# Nanobody design review: a Sphingomonas DUF3558 protein

A loop methionine, surrounded by the nanobody's CDR1, CDR3 and framework, marked the site on this target, a DUF3558 domain-containing protein from an unclassified Sphingomonas. A structure prediction model produced every structure and outcome described here, and none was measured.

Target sequence: MLALVALSGCSAPATSNDTAASASTQAESKGTGFNAADACAILPGDKVSAAFGEVVSGAELGMVAPGTAETAAFSQCTYRFASGAMVTFFARQSPVPDNTTEAMQRTKDALVDNLGATIEPVPGLGKDAFWTDQMNQLHVFIGEDRYIFFTSMKPPAGSKPREAMMTLAKSLAG

Starting nanobody: QVQLVESGGGLVQAGGSLRLSCAASGSIREYLISGWYRQAPGKQRELVAAISIDGSTNYADSVKGRFTLSRDNAKNTVYLQMNSLKPEDTAVYYCNVFNGISYWGQGTQVTVSS

Structure prediction before any mutation:
């Protein structure tokens, strides 16, 4: 048995990865209006109030990851209504165009496996979108590098959370 | 309902190591995001390390190369290995898990003496 080892290929892949990381860094430095590290600023409480039909009495930013040239930024905003109802909004921005078919499917599979959820496709919203009824969640992939979702375990009484969330998401997916 | 039990904090000399653990109770075995945040007196809570369900990780620049986040799915536990500790790492460390709702631990004190 001859040891035919092709060891000469190791250096080229590493060099390519470094170059791709540099290009991603440069693209992210141009900035956008979508600040994933401040989900509460993306959707001010008055827009959430209008969509759900009840006044938002408070909005709290949490789970802040500022991101870097190599890592995604993300955060969550929790909106509390005067009634005690609650809606959360999660936002993520990748420094690279990682909304690939494979990556989006991996996220869907993980949600199904982790939450025991049945997902329903939501056509015509962002690059890809779906609903899960176990937690009243709407998930939307926007363009090549943004991902949002809403969750409401205790929606405002008499509201239609799926429709409200779709209204808000359309304003962002645009 | 999810309850988080944090352990592994304490007093350590600069240059030392600690391993923080966070065990999650309840029926949910995996979370979309799990990780650690910290808050020093008079400062805002800041990210230390997070791991998303797709395996991607975030580390604060101040801890890169010194801290390692890992997960044991069989124990439903997230670990933070903290090496080469510095006095500026002194803070209350909070475990966080997220599945559309954020759950936070009570916090565990880490104190690094010079």
């Amino acid at each position: 048995m001859l040891a035919l080892v092709a060891l000469s290929g190791c250096s080229a892949p590493a060099t390519s990865n470094d170059t791709a990381a540099s290009a991603s860094t440069q693209a992210e430095s141009k900035g956008t209006g979508f600040n994933a590290a401040d989900a509460c600023a993306i959707l001010p409480g008055d827009k959430v109030s209008a969509a759900f039909g009840e006044v938002v009495s408070g909005a709290e930013l949490g789970m802040v990851a500022p991101g870097t040239a190599e890592t995604a930024a993300f955060s969550q905003c929790t909106y509390r209504f005067a009634s005690g109802a609650m809606v959360t909004f999660f936002a993520r921005q990748s420094p690279v165009p990682d909304n690939t078919t494979e990556a989006m499917q991996r996220t869907k599979d993980a949600l199904v496996d982790n939450l025991g959820a049945t997902i329903e496709p939501v056509p015509g919203l962002g690059k890809d979108a779906f609903w899960t009824d176990q937690m009243n969640q709407l998930h939307v992939f926007i363009g090549e590098d943004r991902y949002i979702f809403f969750t409401s375990m205790k929606p405002p009484a008499g509201s239609k959370p799926r429709e409200a969330m779709m209204t808000l998401a359309k304003s962002l997916a645009g | 309902q999810v309850q988080l039990v944090e352990s592994g904090g304490g007093l350590v000399q600069a240059g030392g190591s600690l391993r923080l653990s966070c065990a999650a109770s309840g029926s949910i075995r995996e979370y979309l995001i799990s990780g650690w945040y910290r808050q020093a007196p008079g400062k805002q809570r800041e990210l230390v390390a997070a791991i998303s369900i797709d395996g991607s990780t975030n580390y604060a620049d101040s801890v890169k190369g010194r801290f390692t986040l890992s997960r044991d799915n069989a124990k439903n536990t997230v670990y933070l290995q903290m090496n080469s500790l510095k006095p500026e790492d002194t803070a209350v460390y909070y475990c966080n898990v997220f599945n559309g709702i954020s759950y936070w631990g009570q916090g565990t004190q880490v104190t690094v003496s010079s």

Numbering is sequential along each chain, not an antibody scheme. Besides that methionine, M63, the target offered strands bearing aromatic F74, F90, Y147 and F149 and polar Q76 and R92, plus a helix carrying L111, N114 and L115. All swaps were in the binder, each made on the working design, the best at that point.

## 1. E30G and D54F

Predicted binding after E30G and D54F was better than at the start. In CDR2, D54 had only grazed target R106, whereas F54 lay against target F90, R92, T107 and Y147, with a backbone hydrogen bond to R92. CDR1 position 30 stayed peripheral, so the new ring was the likelier cause, although neither swap was isolated. Both entered the working design.

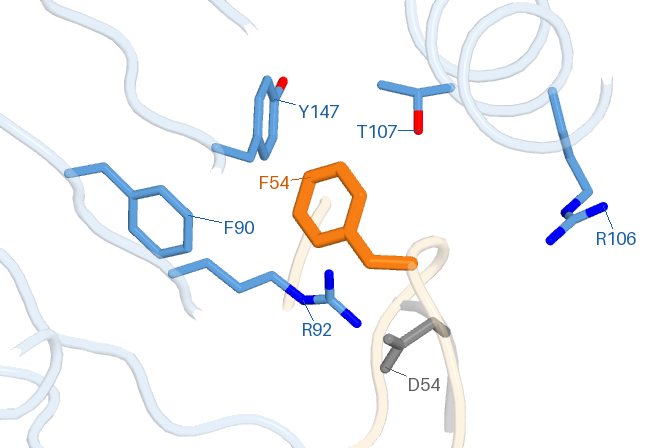
D54F, with the old side chain gray, the new one orange, and target F90, R92 and Y147 blue. Each close-up shows one of several predicted models, with close polar atoms joined by dashes; the description keeps to bonds found in a majority of the models.

## 2. R29S and F54D

R29S with F54D hurt predicted binding. CDR1 position 29 only brushed the target helix either way. D54 traded aromatic packing for a salt bridge to target R92, but also approached target D98, whose like charge may have offset that attraction.

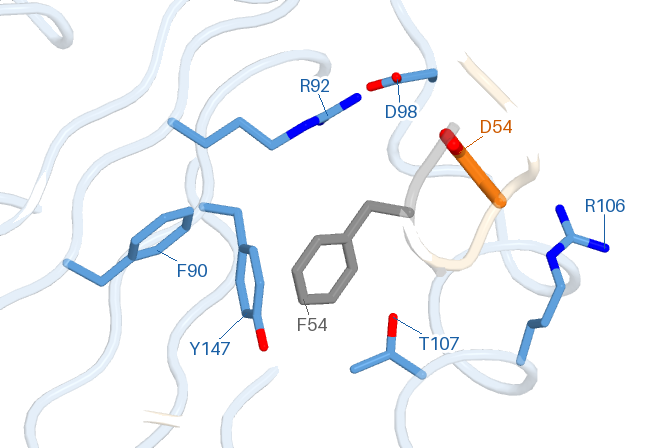
F54D beside target F90, R92, D98 and Y147.

## 3. F98I, G100Y and S102Y

With the CDR3 swaps F98I, G100Y and S102Y, the modelled hold was far looser. I98 no longer reached target Q76 or F149. Y100 found new contacts, including target L111 and H139, but lost glycine's backbone hydrogen bonds to Q76 and T88, while binder Y102 lost serine's bond to Q76. Added bulk apparently could not replace these interactions.

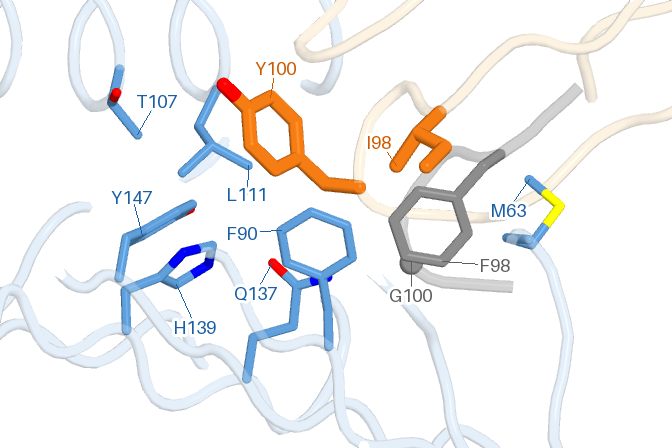
G100Y and F98I among target M63, F90, L111 and H139.

## 4. T57K, F98L and S102G

After T57K, F98L and S102G, computed binding was far worse than the working design's. No reliable pose emerged to explain why. Previously, CDR2 T57 had been marginal, while F98 had contacted target M63, Q76, F90 and F149, and binder S102 had hydrogen-bonded to Q76.

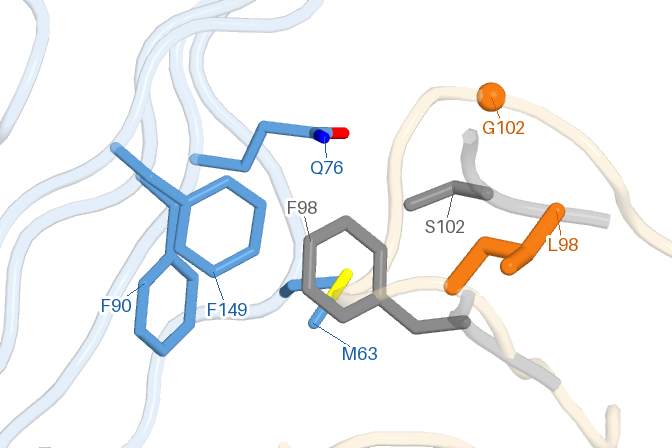
F98L and S102G laid onto the earlier pose, with target M63, Q76, F90 and F149.

## 5. Y31H, N58V and G100Y

Y31H, N58V and G100Y, one in each CDR, hurt predicted binding badly. The original residues had hydrogen-bonded to the target: Y31 to N114, N58 to the A72 backbone, and G100 to Q76 and T88. Valine's side chain cannot form such bonds, but the variant's placement was too uncertain to establish a cause.

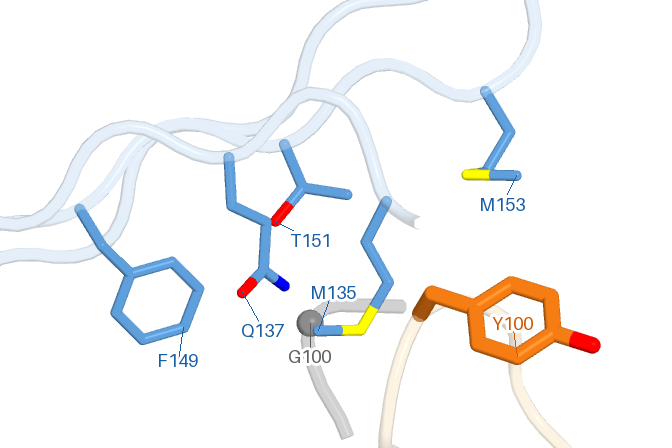
G100Y with target M135, Q137, F149 and M153.

## 6. L32V and T57I

L32V and T57I left the modelled hold about the same. In CDR1, the shorter V32 kept target F149 and exchanged L111 and L115 for F90, while binder position 57 still skimmed target T71. Binder S56 gained a hydrogen bond as Y37 and S102 lost theirs, so the effects perhaps cancelled. Neither swap was kept.

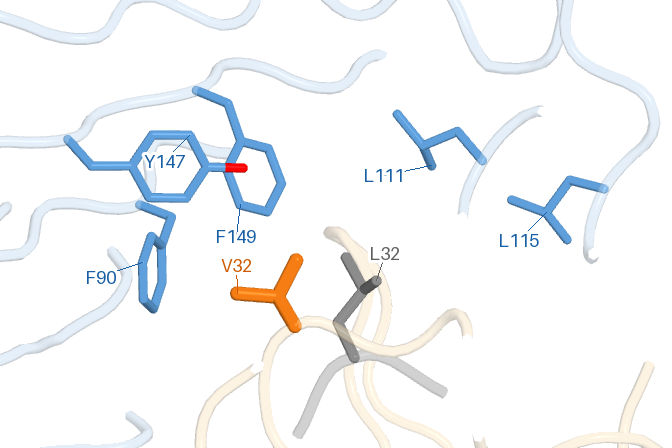
L32V near target F90, L111, L115 and F149.

## 7. S52A, F54D and N99S

Expected binding after S52A, F54D and N99S fell below the working design's. In a shifted pose, A52 in CDR2 newly met target F90, D54 formed a salt bridge with target R92, and CDR3 position 99 remained marginal. Binder F98 lost target F90 and F149, suggesting a cost in aromatic packing beyond position 54.

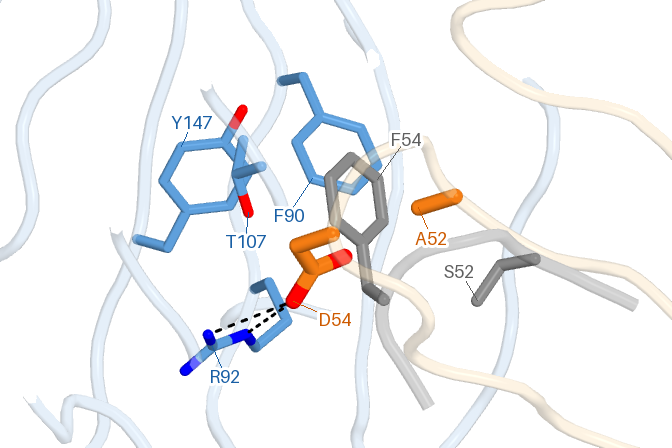
F54D and S52A with target F90, R92, T107 and Y147.

## 8. N58Q and S102H

N58Q with S102H sharply reduced predicted binding. Both kept their hydrogen bonds, to target A72 and Q76 respectively, and Q58 added contact with target T71. Binder G100 lost its bond to Q76, but the contacts hardly explained so large a drop.

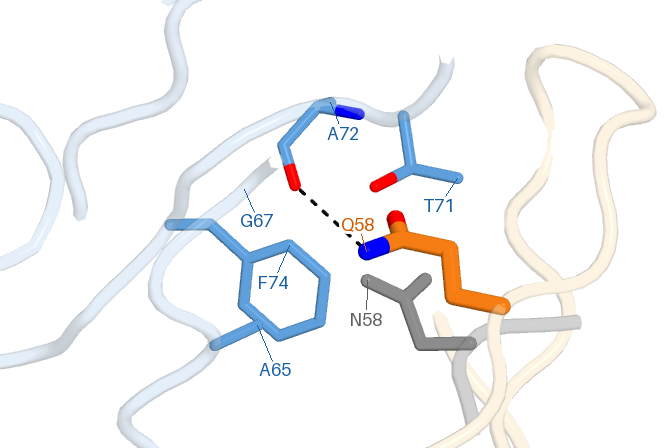
N58Q beside target T71, A72 and F74.

## 9. G30E, I33V and F98R

G30E, I33V and F98R gave a far looser computed hold, with no dependable pose. G30 had made little contact, but I33 in CDR1 and F98 had both rested on target M63 and F90. Shortening one and charging the other plausibly suited that hydrophobic surface poorly.

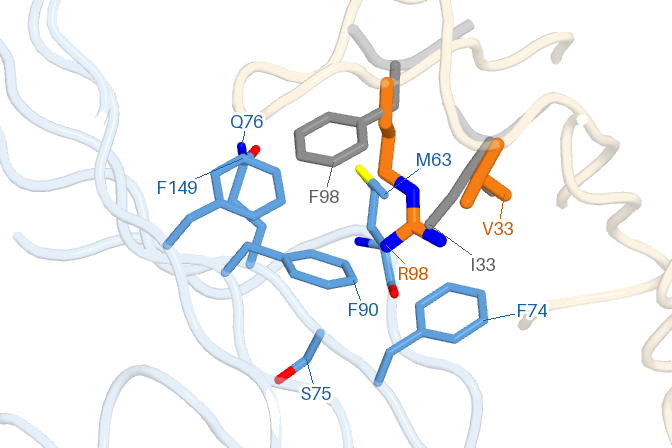
F98R and I33V laid onto the earlier pose, with target M63, F74, F90 and F149.

## 10. G30R, F54L and S102F

Predicted binding after G30R, F54L and S102F was far below the working design's. R30 gained a salt bridge to target D113, but L54 lost the ring's contacts with target F90 and Y147. F102 gave up serine's hydrogen bond and met the surface used by binder F98, which lost target M63. The two rings may have competed for space.

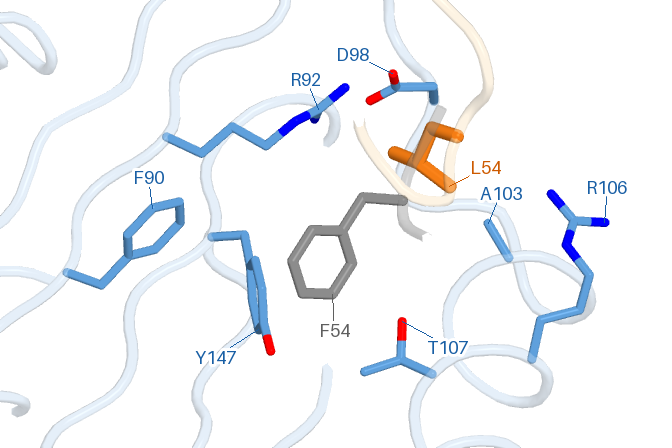
F54L among target F90, R92, D98, A103 and Y147.

## 11. N99R and G100A

N99R and G100A greatly weakened modelled binding. R99 rested on target L115, which asparagine had only grazed. A100 lost the backbone bonds to target Q76 and T88 and touched target M135, which binder I101 left. Glycine may have permitted a loop shape that even a methyl group disturbed, though R99 could also have contributed.

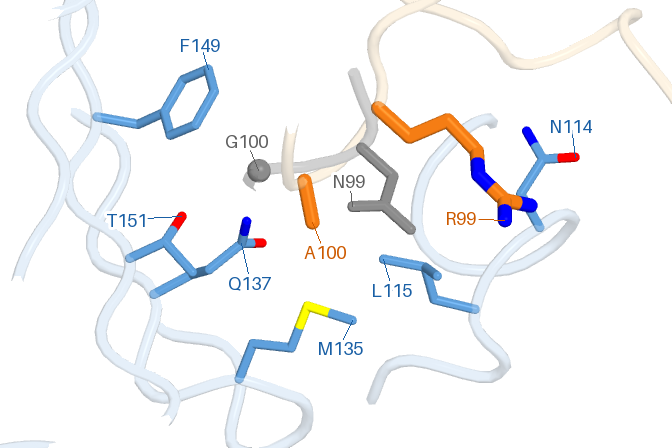
G100A and N99R near target L115, M135 and Q137.

## 12. I53V and F54P

With I53V and F54P, the predicted hold was looser. In CDR2, V53 kept target A110 and added R106 and T107. P54 reached only target A103 and R106, and binder S102 lost its hydrogen bond. The new contacts apparently fell short of replacing those of the aromatic ring.

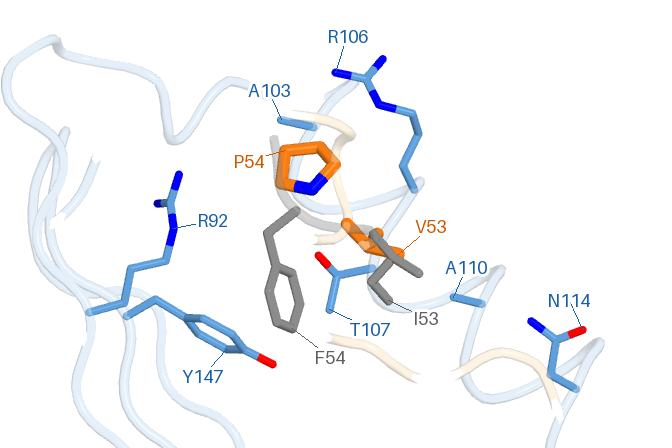
F54P and I53V with target A103, R106, T107 and A110.

## 13. F54Y and S102F

Computed binding after F54Y and S102F was much worse than the working design's. Tyrosine added a hydroxyl to a well-packed ring, and phenylalanine removed the hydroxyl that had bonded to target Q76. Without a trustworthy pose, the cause stayed unresolved.

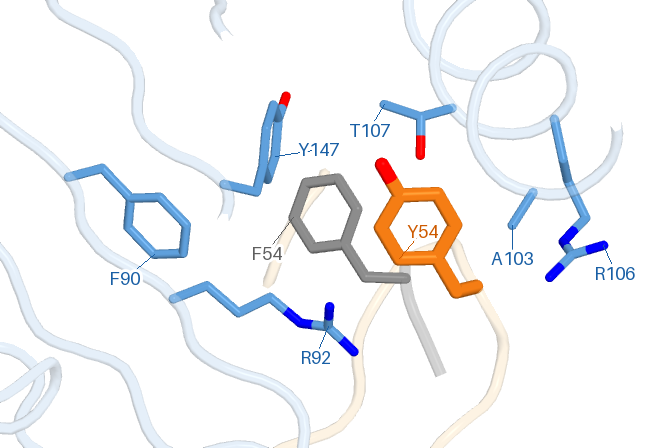
F54Y laid onto the earlier pose, with target F90, R92 and Y147.

## 14. L32P, F54M and F98L

L32P, F54M and F98L severely hurt predicted binding and left the pose uncertain. Both rings that had lain against target F90 were gone, and proline replaced a leucine that had touched target L111, L115 and F149. Lost packing or a distorted CDR1 could have been responsible.

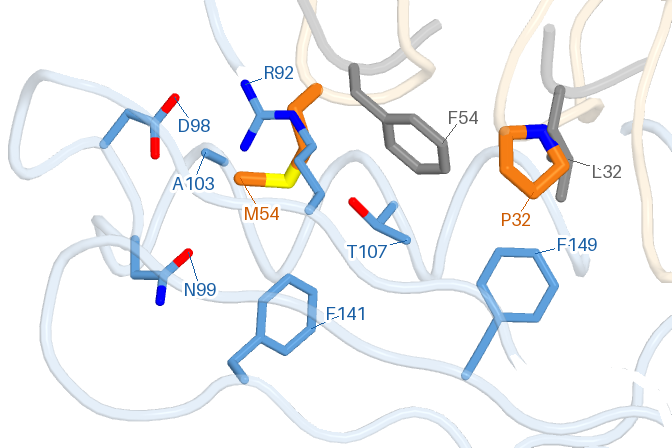
F54M and L32P with target R92, D98, T107 and F149.

## 15. F54L, G55F and N99D

F54L, G55F and N99D made the expected hold far looser. The pose shifted: F55 occupied target F74, F90 and R92, whereas glycine had made no stable contact. L54 moved to target L111 and F149, and D99 settled on target M135. Binder I33, G100 and I101 each lost a contact, so the rearrangement may have cost more than it supplied.

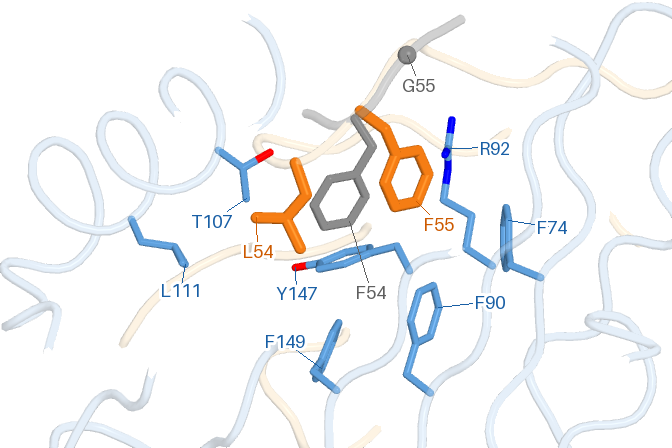
F54L and G55F among target F74, F90, R92, L111 and F149.

## 16. G30F, L32F and S56G

Predicted binding after G30F, L32F and S56G was better than the working design's. Where glycine had only brushed the helix, F30 lay against target A110, N114 and L115. F32 kept target L111 and F149 and exchanged L115 for H139. CDR2 position 56 made no lasting contact either way. Fuller coverage by CDR1 was the likely reason, though no swap was tested alone. All three were kept.

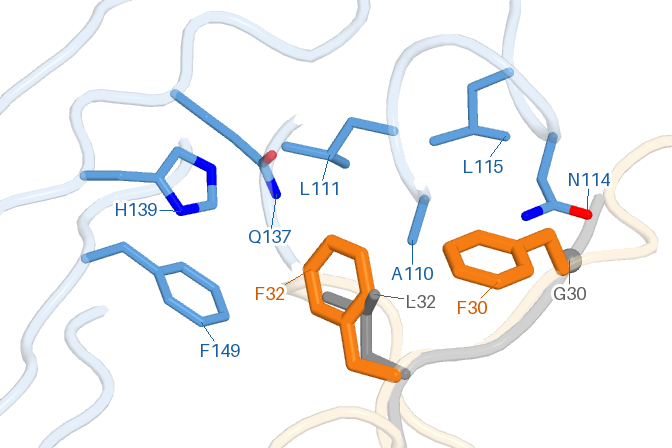
L32F and G30F with target A110, L111, N114, L115, H139 and F149.

## The best design and what the target favored

Trial 16 gave the best design, carrying E30F, L32F, D54F and S56G relative to the start. Its interface was confidently modelled, and its predicted binding was far better than the starting nanobody's.

Final sequence: QVQLVESGGGLVQAGGSLRLSCAASGSIRFYFISGWYRQAPGKQRELVAAISIFGGTNYADSVKGRFTLSRDNAKNTVYLQMNSLKPEDTAVYYCNVFNGISYWGQGTQVTVSS

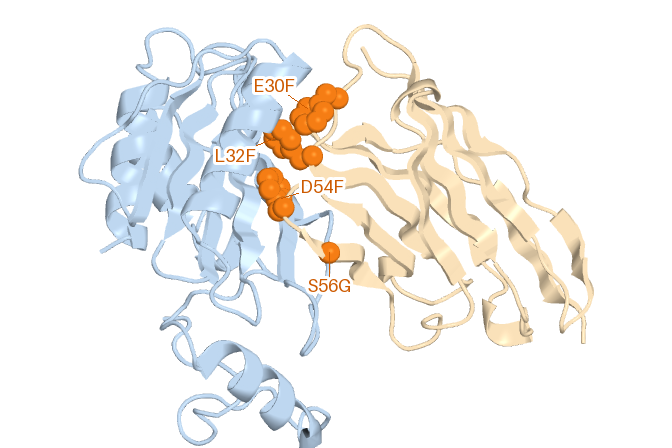
The whole final complex, with the target pale blue, the binder pale orange and side chains differing from the start as orange spheres.

The predictions favored broad hydrophobic packing: binder F30 and F32 along the target helix, F54 against target F90, R92 and Y147, and binder I33 and F98 over target M63 and F90. Framework Y37 and W104 also rested on M63. Hydrogen bonds complemented this packing, from binder N58 to target T71 and A72, from the G100 backbone to target Q76 and T88, and from the small, polar S102 to Q76.

Swaps always came in groups, so preferences at single positions remained inferences. The predictions disfavored every variant that replaced F54, F98, G100 or S102, even when a salt bridge was gained. They favored keeping phenylalanine at 54 and 98, glycine at 100 and serine at 102, and adding aromatic bulk in CDR1 rather than CDR3.